# Substitutions in an antibody Fv against a bacterial DUF433 domain-containing protein

The site on this bacterial DUF433 domain-containing protein posed a mixed chemical problem. Its largely helical surface set hydrophobic side chains beside acidic and basic ones, so a binder had to cover nonpolar patches without burying charges unpaired. All structures and binding effects described here were computed, not measured.

Target sequence: MSTKVAHPYITSKEDIGGGKPVIVGTRTRVANIVAYYRLGFSPEELAREFPHLTLSQIHDALSYYYEHQRDIDKEIDENSEENIKKLIQK

Starting Fv: VH: QVQLQESGPGLVKPSQTLSLTCSFSGFSLTKLFAGYGWIRQPSGKGLEWLAHINSLGRTFYNPSLKSRLTISKDTSKNQVSLKITSVTAADTAVYFCARILITGLRVDSWGQGTLVTVSS VL: DIQMTQSTSSLSASVGDRVTITCRASQSNYNYWNWYQQKPGKAVKLLIYWTDELASGVPSRFSGSGSGTDYTLTISSLQQEDFATYFCQQNEPMFFTFGQGTKLEIK

Predicted structure:
């Protein structure tokens, strides 16, 4: 019997966050946690920025990220582009 | 239009500190998901990333050079500066400043480069 | 640190040829790559990001592909202006590594 890596704190249900990966029981997207991580935040600093999350949830999000890097990085980039488009339209 | 302009000494003597400045126009250094930094190329050789700094002032250094590098920004002047201490002939290169899109881990804008020669 | 190897340092081809440049990483920790073009006297230009997405203003004859540790840049019909050196690049979250470069020479 093979063992697969599981992410017990991550879900991608279609009715939550537009189907994007989130922390179970929250609307916090993995992409938002990762955006701060790539800005240089340690897991402990992430716990302070997301005070409703535990370190276990944060580490699970980072683990998920390393298995889904392209998808998460594209989500972060698309969100940044959308914000820029809104500013230009004004 | 994004523009990056390097400014450097041209010639530096061995053991001295090399100081470089990059001036940015067409965007602000306060953009959250952008970084600004330096990449160098010795003559006839490949590209070597040195350092970058993001909008929050967090710094990232090439581990092999970290003890000699200091990167900083001046948001009011839209400038990013690099210092390299204790230079040798191995530090002779064209130095490029760069804008880095953190969300896609790519360099989307490069300066034209400035040659720095380390010579006695 | 991830080492990135471009197996060919120089490549000669004729206008109209299909050209493929390959890059290999020492580890498969990341699943996308970027490509850059460097011409003498000009700023370095981003060509491809996320393995296969064309950067703005890049002609459609350029394409990228790959997976795992092996990635390619393809020029489907070589043009005179494509004489340049091409670099692959993989980002760790906090660091950048570049391949050694492949100089493309037009016959």
């Amino acid at each position: 019997m093979s063992t697969k890596v599981a992410h017990p704190y991550i879900t991608s249900k279609e009715d939550i966050g537009g189907g994007k990966p989130v922390i179970v029981g929250t609307r916090t997207r993995v992409a938002n946690i990762v955006a701060y991580y790539r800005l240089g935040f340690s897991p402990e600093e992430l716990a302070r920025e997301f005070p409703h999350l535990t370190l276990s949830q944060i580490h699970d999000a980072l683990s998920y990220y390393y298995e889904h890097q392209r998808d998460i990085d594209k989500e972060i980039d698309e969100n940044s582009e959308e914000n820029i488009k809104k500013l230009i339209q004004k | 239009q994004v523009q990056l302009q390097e400014s450097g000494p041209g010639l530096v003597k061995p053991s001295q500190t090399l100081s470089l400045t990059c001036s940015f126009s067409g965007f602000s250094l306060t953009k959250l998901f952008a970084g600004y930094g330096w990449i160098r190329q010795p003559s006839g050789k490949g590209l070597e990333w040195l350092a970058h700094i993001n909008s929050l002032g967090r710094t990232f250094y090439n581990p092999s050079l970290k003890s000699r590098l200091t990167i900083s920004k001046d948001t009011s002047k839209n400038q990013v500066s690099l210092k390299i201490t204790s230079v040798t002939a191995a530090d002779t290169a064209v130095y490029f400043c760069a804008r880095i899109l953190i969300t896609g881990l790519r360099v989307d804008s490069w300066g034209q480069g400035t040659l720095v020669t380390v010579s006695s | 640190d991830i080492q990135m190897t471009q197996s060919t340092s120089s490549l000669s081809a004729s206008v109209g040829d299909r050209v493929t440049i390959t890059c290999r990483a020492s580890q498969s920790n990341y699943n996308y790559w970027n490509w850059y073009q460097q011409k003498p006297g000009k700023a370095v230009k981003l060509l491809i990001y996320w393995t296969d997405e064309l950067a703005s203003g890049v002609p459609s004859r350029f394409s990228g592909s790959g997976s795992g540790t092996d990635y390619t840049l393809t020029i489907s019909s070589l043009q005179q202006e494509d004489f340049a050196t091409y670099f692959c690049q993989q980002n760790e979250p906090m660091f950048f590594t570049f391949g050694q470069g492949t100089k493309l020479e037009i016959k």

Numbering is sequential along each chain. Binder residues are marked heavy or light, and unmarked residues belong to the target. Each candidate was compared with the baseline, the best design up to that point.

## Heavy L to I at 32 and S to V at 55

L to I at heavy position 32, with S to V at heavy position 55, was predicted to improve binding. Heavy I32 left L39 to graze S80 and I84, while heavy V55 brushed L39, I84 and I88, where serine had held no steady contact. Heavy F33 gained packing against N83, I84 and L87. Better nonpolar coverage probably helped, and the pair entered the baseline.

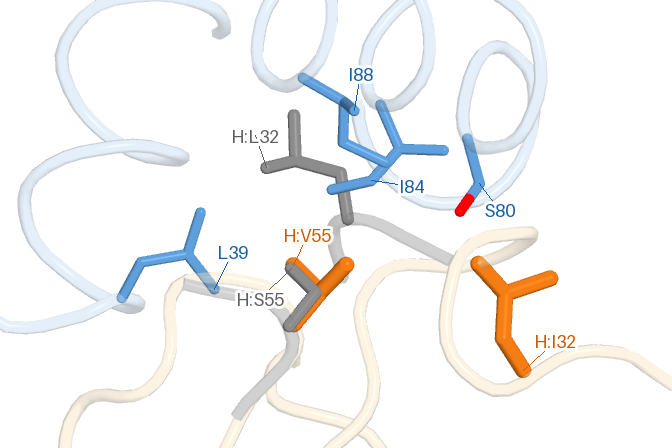
Heavy L to I at 32 and S to V at 55, with the old binder overlaid on the new pose, old side chains gray, new ones orange and target L39, S80, I84 and I88 blue. These views use one predicted model apiece and draw its polar contacts as dashes; only those that persist from model to model count as bonds in the text.

## Heavy F to V at 33 and G to L at 104

There was reason to expect that F to V at heavy position 33, with G to L at heavy position 104, made binding weaker. Valine lost the ring's broad packing, including A35, L39 and I84, and a backbone hydrogen bond to S80. Leucine placed nonpolar bulk against charged D77. Either change could have been responsible.

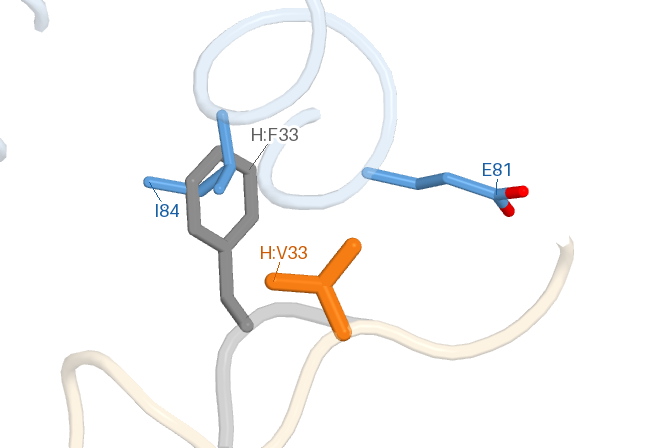
Heavy F to V at 33 near E81 and I84, with the old binder overlaid on the new pose.

## Heavy K to S at 31

With K to S at heavy position 31, the complex was predicted to be about as stable as before. Lysine had only grazed S80, E81 and I84, so serine's lack of contact apparently cost little in this baseline.

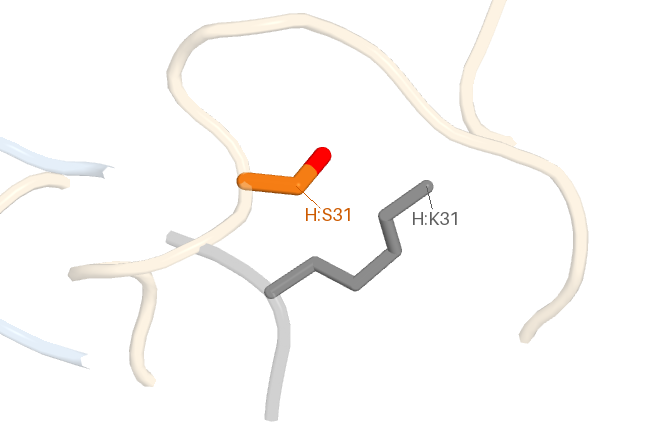
Heavy K to S at 31, with the old binder overlaid on the new pose and no target residue close enough to draw.

## Heavy L to Y at 56 and light W to Y at 50

L to Y at heavy position 56, with W to Y at light position 50, had little effect on predicted binding. Heavy Y56 still covered L39 and F41. Light Y50 preserved tryptophan's contacts and added hydrogen bonds to D77 and the D73 backbone, perhaps offset by reduced packing at heavy F33. Neither substitution was kept.

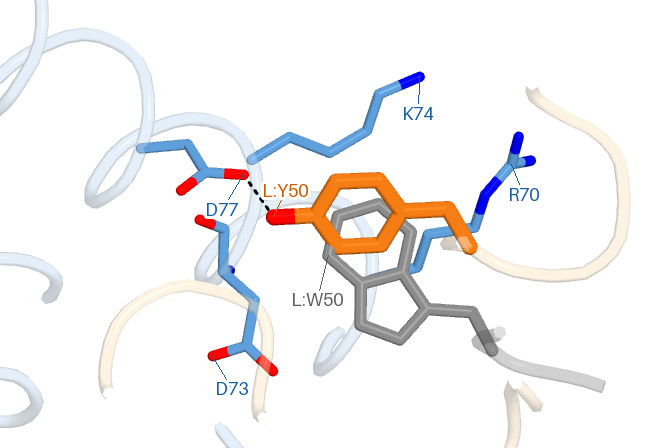
Light W to Y at 50 beside R70, D73, K74 and D77.

## Heavy K to I at 31 and F to G at 33

K to I at heavy position 31, with F to G at heavy position 33, was expected to leave binding about the same. Isoleucine found no steady partner, and glycine retained only a glancing contact with I84. The contacts did not explain why losing so much aromatic packing was tolerated.

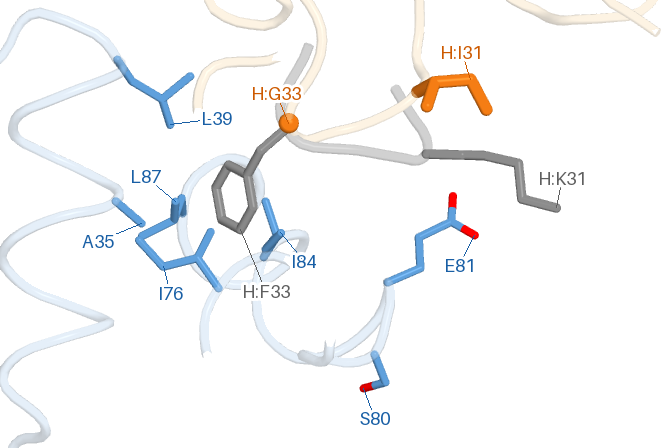
Heavy K to I at 31 and F to G at 33, with target residues including A35, L39, S80 and I84.

## Heavy L to Q at 56 and light E to I at 53

With L to Q at heavy position 56 and E to I at light position 53, the modelled complex was far less stable. Glutamine gave up leucine's packing on L39 and F41, plausibly because an amide suited that hydrophobic patch poorly. Isoleucine rested against R70 but removed a negative charge near R70 and K74. The two effects were not separated.

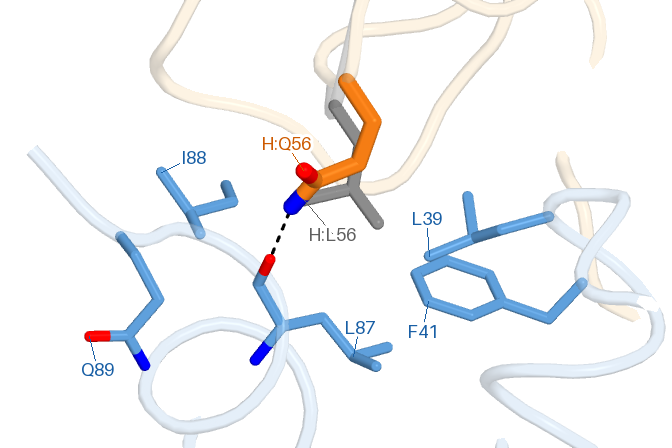
Heavy L to Q at 56 with L39, F41, L87, I88 and Q89.

## Heavy T to N at 103

T to N at heavy position 103 had essentially no effect on computed binding. Threonine had lain against D73, I76 and D77 and hydrogen-bonded to D77. Asparagine instead contacted R38 and L39 and bonded to the R38 backbone, apparently an even exchange. The baseline kept threonine.

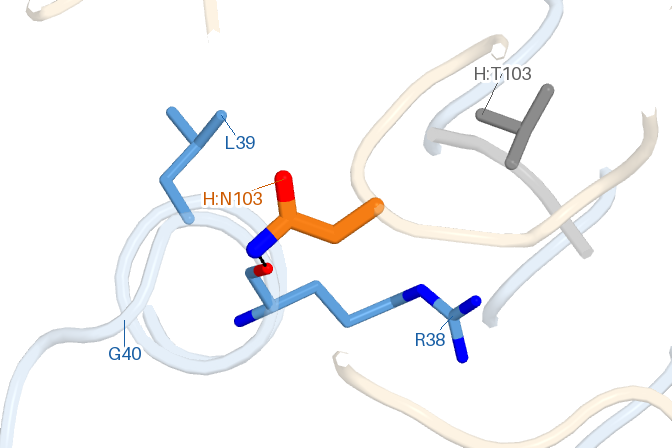
Heavy T to N at 103 near R38, L39 and G40, with the old binder overlaid on the new pose.

## Heavy I to L at 32 and F to L at 60

There was reason to expect weaker binding from I to L at heavy position 32 with F to L at heavy position 60. Neither leucine held a steady contact, so the packing of heavy F60 on G40 disappeared. Heavy F33 also lost N83 and L87. A flat ring may have suited the exposed backbone at G40, although the reversion could also have contributed.

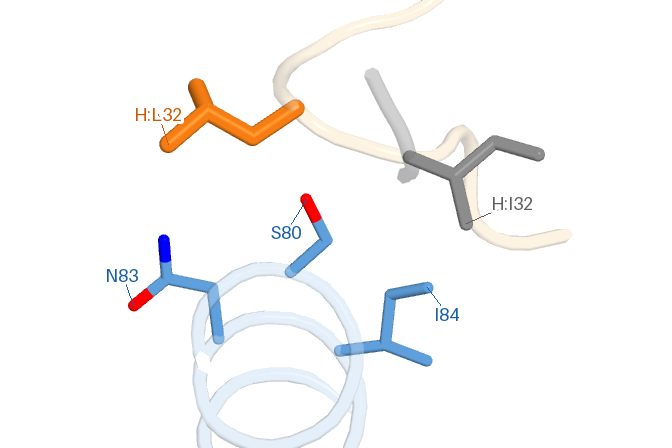
Heavy I to L at 32 near S80, N83 and I84.

## Heavy I to L at 102 and light Y to F at 32

Given I to L at heavy position 102 and Y to F at light position 32, predicted stability stayed about level. Heavy L102 kept its backbone hydrogen bond to R38 but lost packing on R38 and L39. Light F32, lacking the hydroxyl, lost hydrogen bonds to D73 and the Q69 and R70 backbones. A new bond from the heavy G104 backbone to D73 may have compensated.

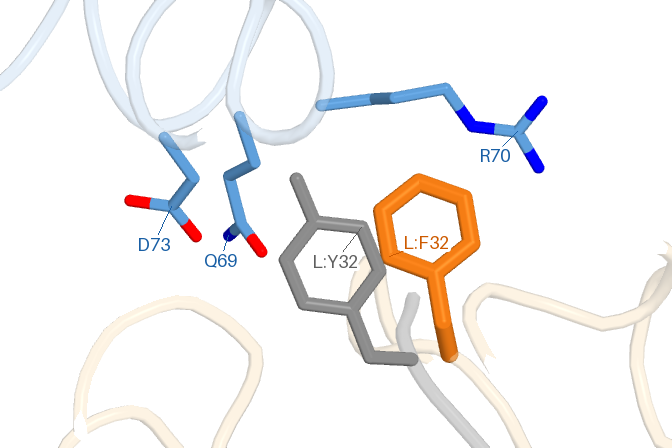
Light Y to F at 32 beside Q69, R70 and D73.

## Heavy T to N at 103 and G to E at 104

T to N at heavy position 103, with G to E at heavy position 104, greatly weakened predicted binding. Asparagine contacted only I76, glutamate sat close to the like charge of D77, and the salt bridge from heavy R106 to D77 was lost. Because asparagine alone had been tolerated, repulsion from glutamate was the likely cause.

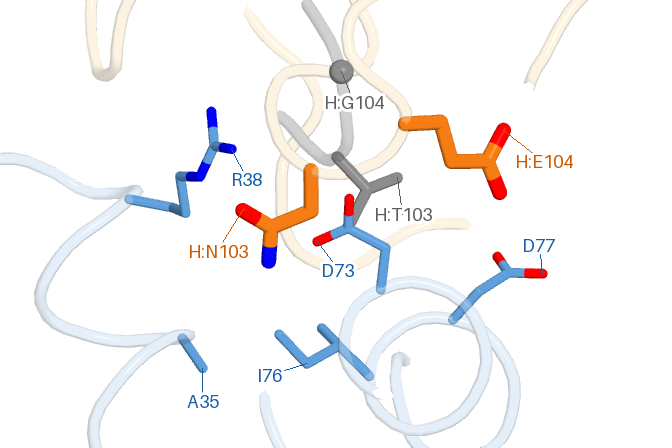
Heavy T to N at 103 and G to E at 104 with A35, R38, D73, I76 and D77.

## Heavy V to F at 55

There was reason to expect that V to F at heavy position 55 made binding stronger. Valine had only skimmed L39, I84 and I88, whereas phenylalanine packed against L39, I84 and L87. The larger side chain appeared to fill a hydrophobic space that valine could not span, and it was carried forward.

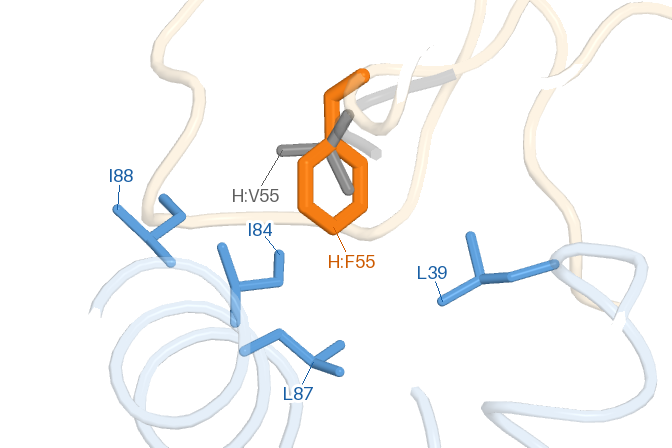
Heavy V to F at 55 among L39, I84, L87 and I88.

## Heavy I to L at 32 and F to M at 55

With I to L at heavy position 32 and F to M at heavy position 55, the complex was predicted to be less stable. Leucine gained packing on N83, I84 and L87, but methionine merely brushed I84. The gain seemingly did not repay the exchange of a rigid ring for a flexible chain.

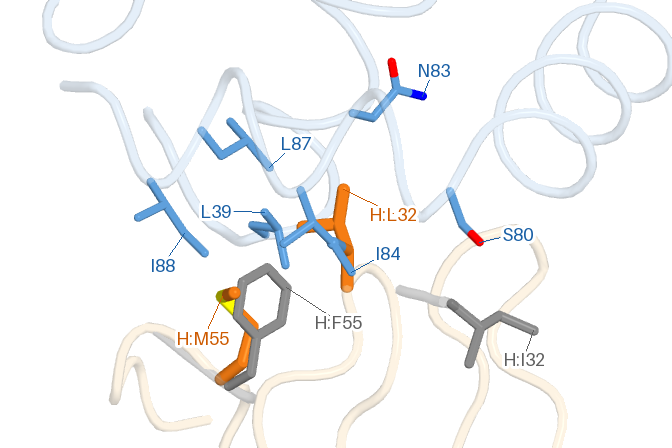
Heavy I to L at 32 and F to M at 55 near L39, N83, I84 and L87, with the old binder overlaid on the new pose.

## Heavy G to E at 104 and light D to E at 52

G to E at heavy position 104, with D to E at light position 52, was predicted to weaken binding sharply. The candidate could not be placed reliably, leaving its contacts unknown. Repulsion near D77 may have recurred, and lengthening light D52 may have disturbed its salt bridge with R70.

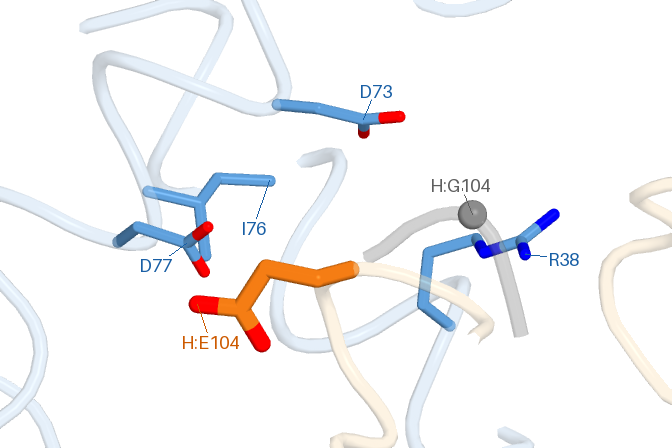
Heavy G to E at 104 near R38, D73, I76 and D77, with the candidate overlaid on the baseline pose.

## Light Y to S at 30

Weaker binding was expected from Y to S at light position 30. Tyrosine had rested against Y66, which serine was presumably too short to reach. Contacts between heavy I102 and L39 and between light W50 and R70 also fell away.

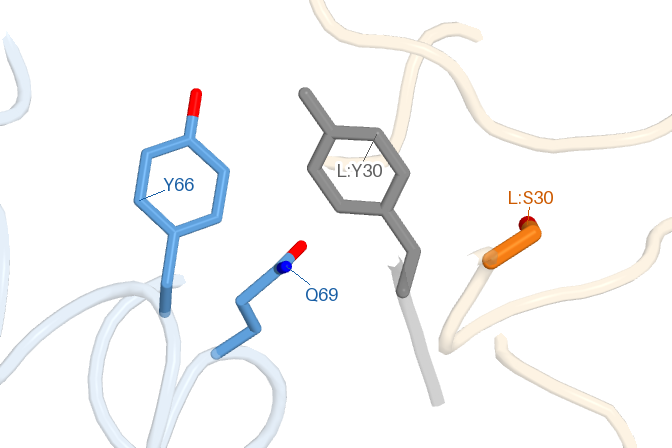
Light Y to S at 30 beside Y66 and Q69.

## Heavy L to Q at 105

With L to Q at heavy position 105, the modelled complex was about as stable as before. Glutamine turned a marginal contact with R38 into a hydrogen bond, but heavy F33 and heavy N54 lost some packing, possibly cancelling the benefit. The baseline was unchanged.

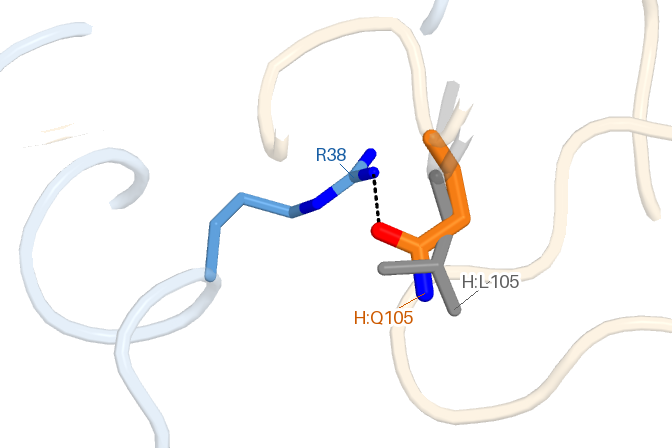
Heavy L to Q at 105 beside R38.

## Heavy L to E at 29 and light F to I at 96

L to E at heavy position 29, with F to I at light position 96, improved predicted binding. The heavy residue only grazed I84 before and after, and the light residue had no steady contact in either form. Elsewhere, heavy F55 gained I88 and heavy I102 gained A35, suggesting an indirect adjustment of the loops. Both substitutions joined the baseline, with their separate contributions unresolved.

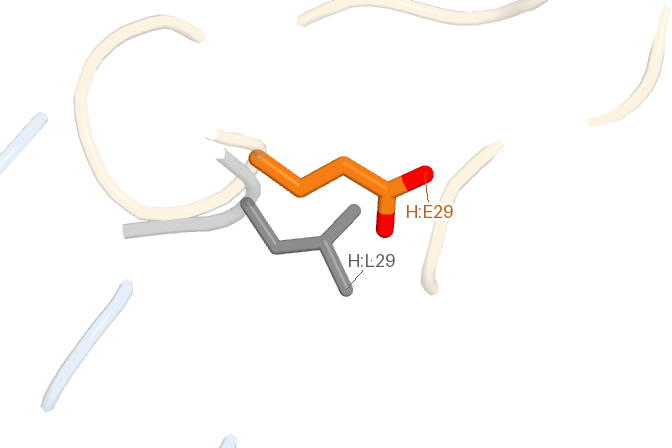
Heavy L to E at 29, with no target residue close enough to draw.

## Heavy K to S at 31

On this baseline, there was reason to expect that K to S at heavy position 31 made binding far weaker. Lysine now packed against acidic E81, and serine lost that contact. Heavy F33 also lost N83, and heavy I102 lost A35. The same substitution had been neutral earlier, suggesting that lysine's value depended on the surrounding residues.

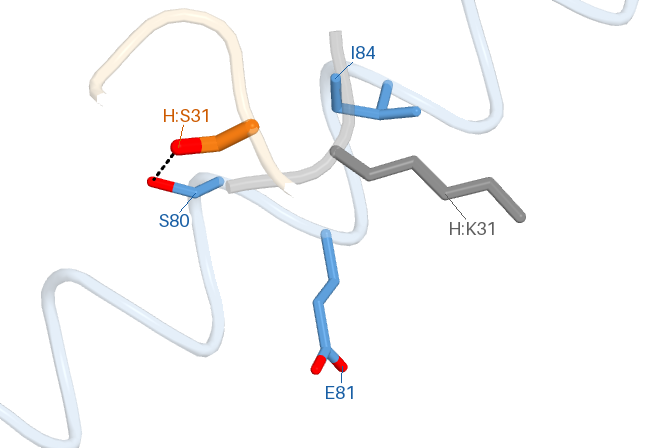
Heavy K to S at 31 near S80, E81 and I84.

## Heavy K to N at 31 and T to S at 103

Given K to N at heavy position 31 and T to S at heavy position 103, the complex was predicted to be far less stable. Asparagine lost the E81 contact, while serine kept I76 and the hydrogen bond to D77 but shed packing on D73 and D77. The result was consistent with a need for lysine in this baseline, though serine may have shared the cost.

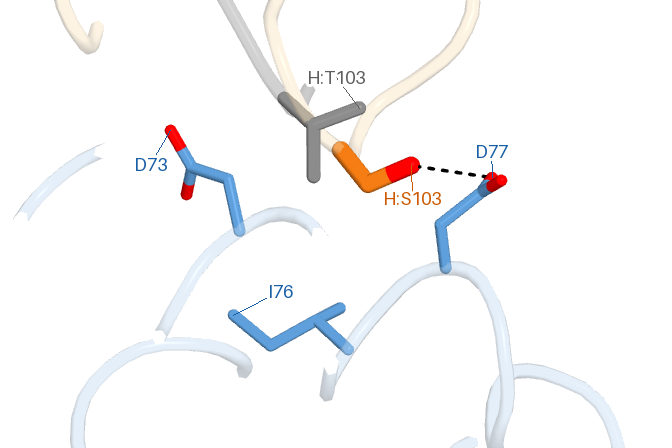
Heavy T to S at 103 beside D73, I76 and D77.

## The resulting design and the target's preferences

The best design carried L to E at heavy position 29, L to I at heavy position 32, S to F at heavy position 55 and F to I at light position 96. Its predicted binding was far better than that of the starting Fv, and its interface was modelled with confidence.

Final Fv: VH: QVQLQESGPGLVKPSQTLSLTCSFSGFSETKIFAGYGWIRQPSGKGLEWLAHINFLGRTFYNPSLKSRLTISKDTSKNQVSLKITSVTAADTAVYFCARILITGLRVDSWGQGTLVTVSS VL: DIQMTQSTSSLSASVGDRVTITCRASQSNYNYWNWYQQKPGKAVKLLIYWTDELASGVPSRFSGSGSGTDYTLTISSLQQEDFATYFCQQNEPMFITFGQGTKLEIK

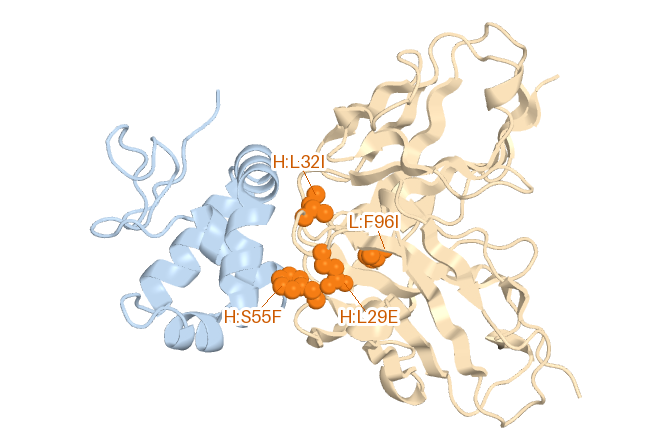
The final complex, with the target pale blue, the binder pale orange and side chains differing from the start shown as orange spheres.

The predictions favored hydrophobic coverage of L39, F41, I84, L87 and I88, most clearly by phenylalanine at heavy position 55, with leucine or tyrosine at heavy position 56. They also favored light Y30 against Y66 and, in the final setting, heavy K31 against E81. Heavy F33 packed broadly, although one candidate tolerated its removal. Heavy N54, heavy R58 and heavy F60 held the stretch from L39 to E45, and heavy I102 lay against R38.

On the charged surface, the favored design paired heavy R106 and heavy T103 with D77, acidic light D52 and light E53 with R70, and aromatic light Y32 and light W50 with D73, though most of these were not tested singly. The predictions argued against shortening light Y30 or enlarging heavy G104, especially with an acid beside D77. Less certainly, because the substitutions came in pairs, they disfavored glutamine at heavy position 56 and the loss of the rings at heavy positions 55 and 60.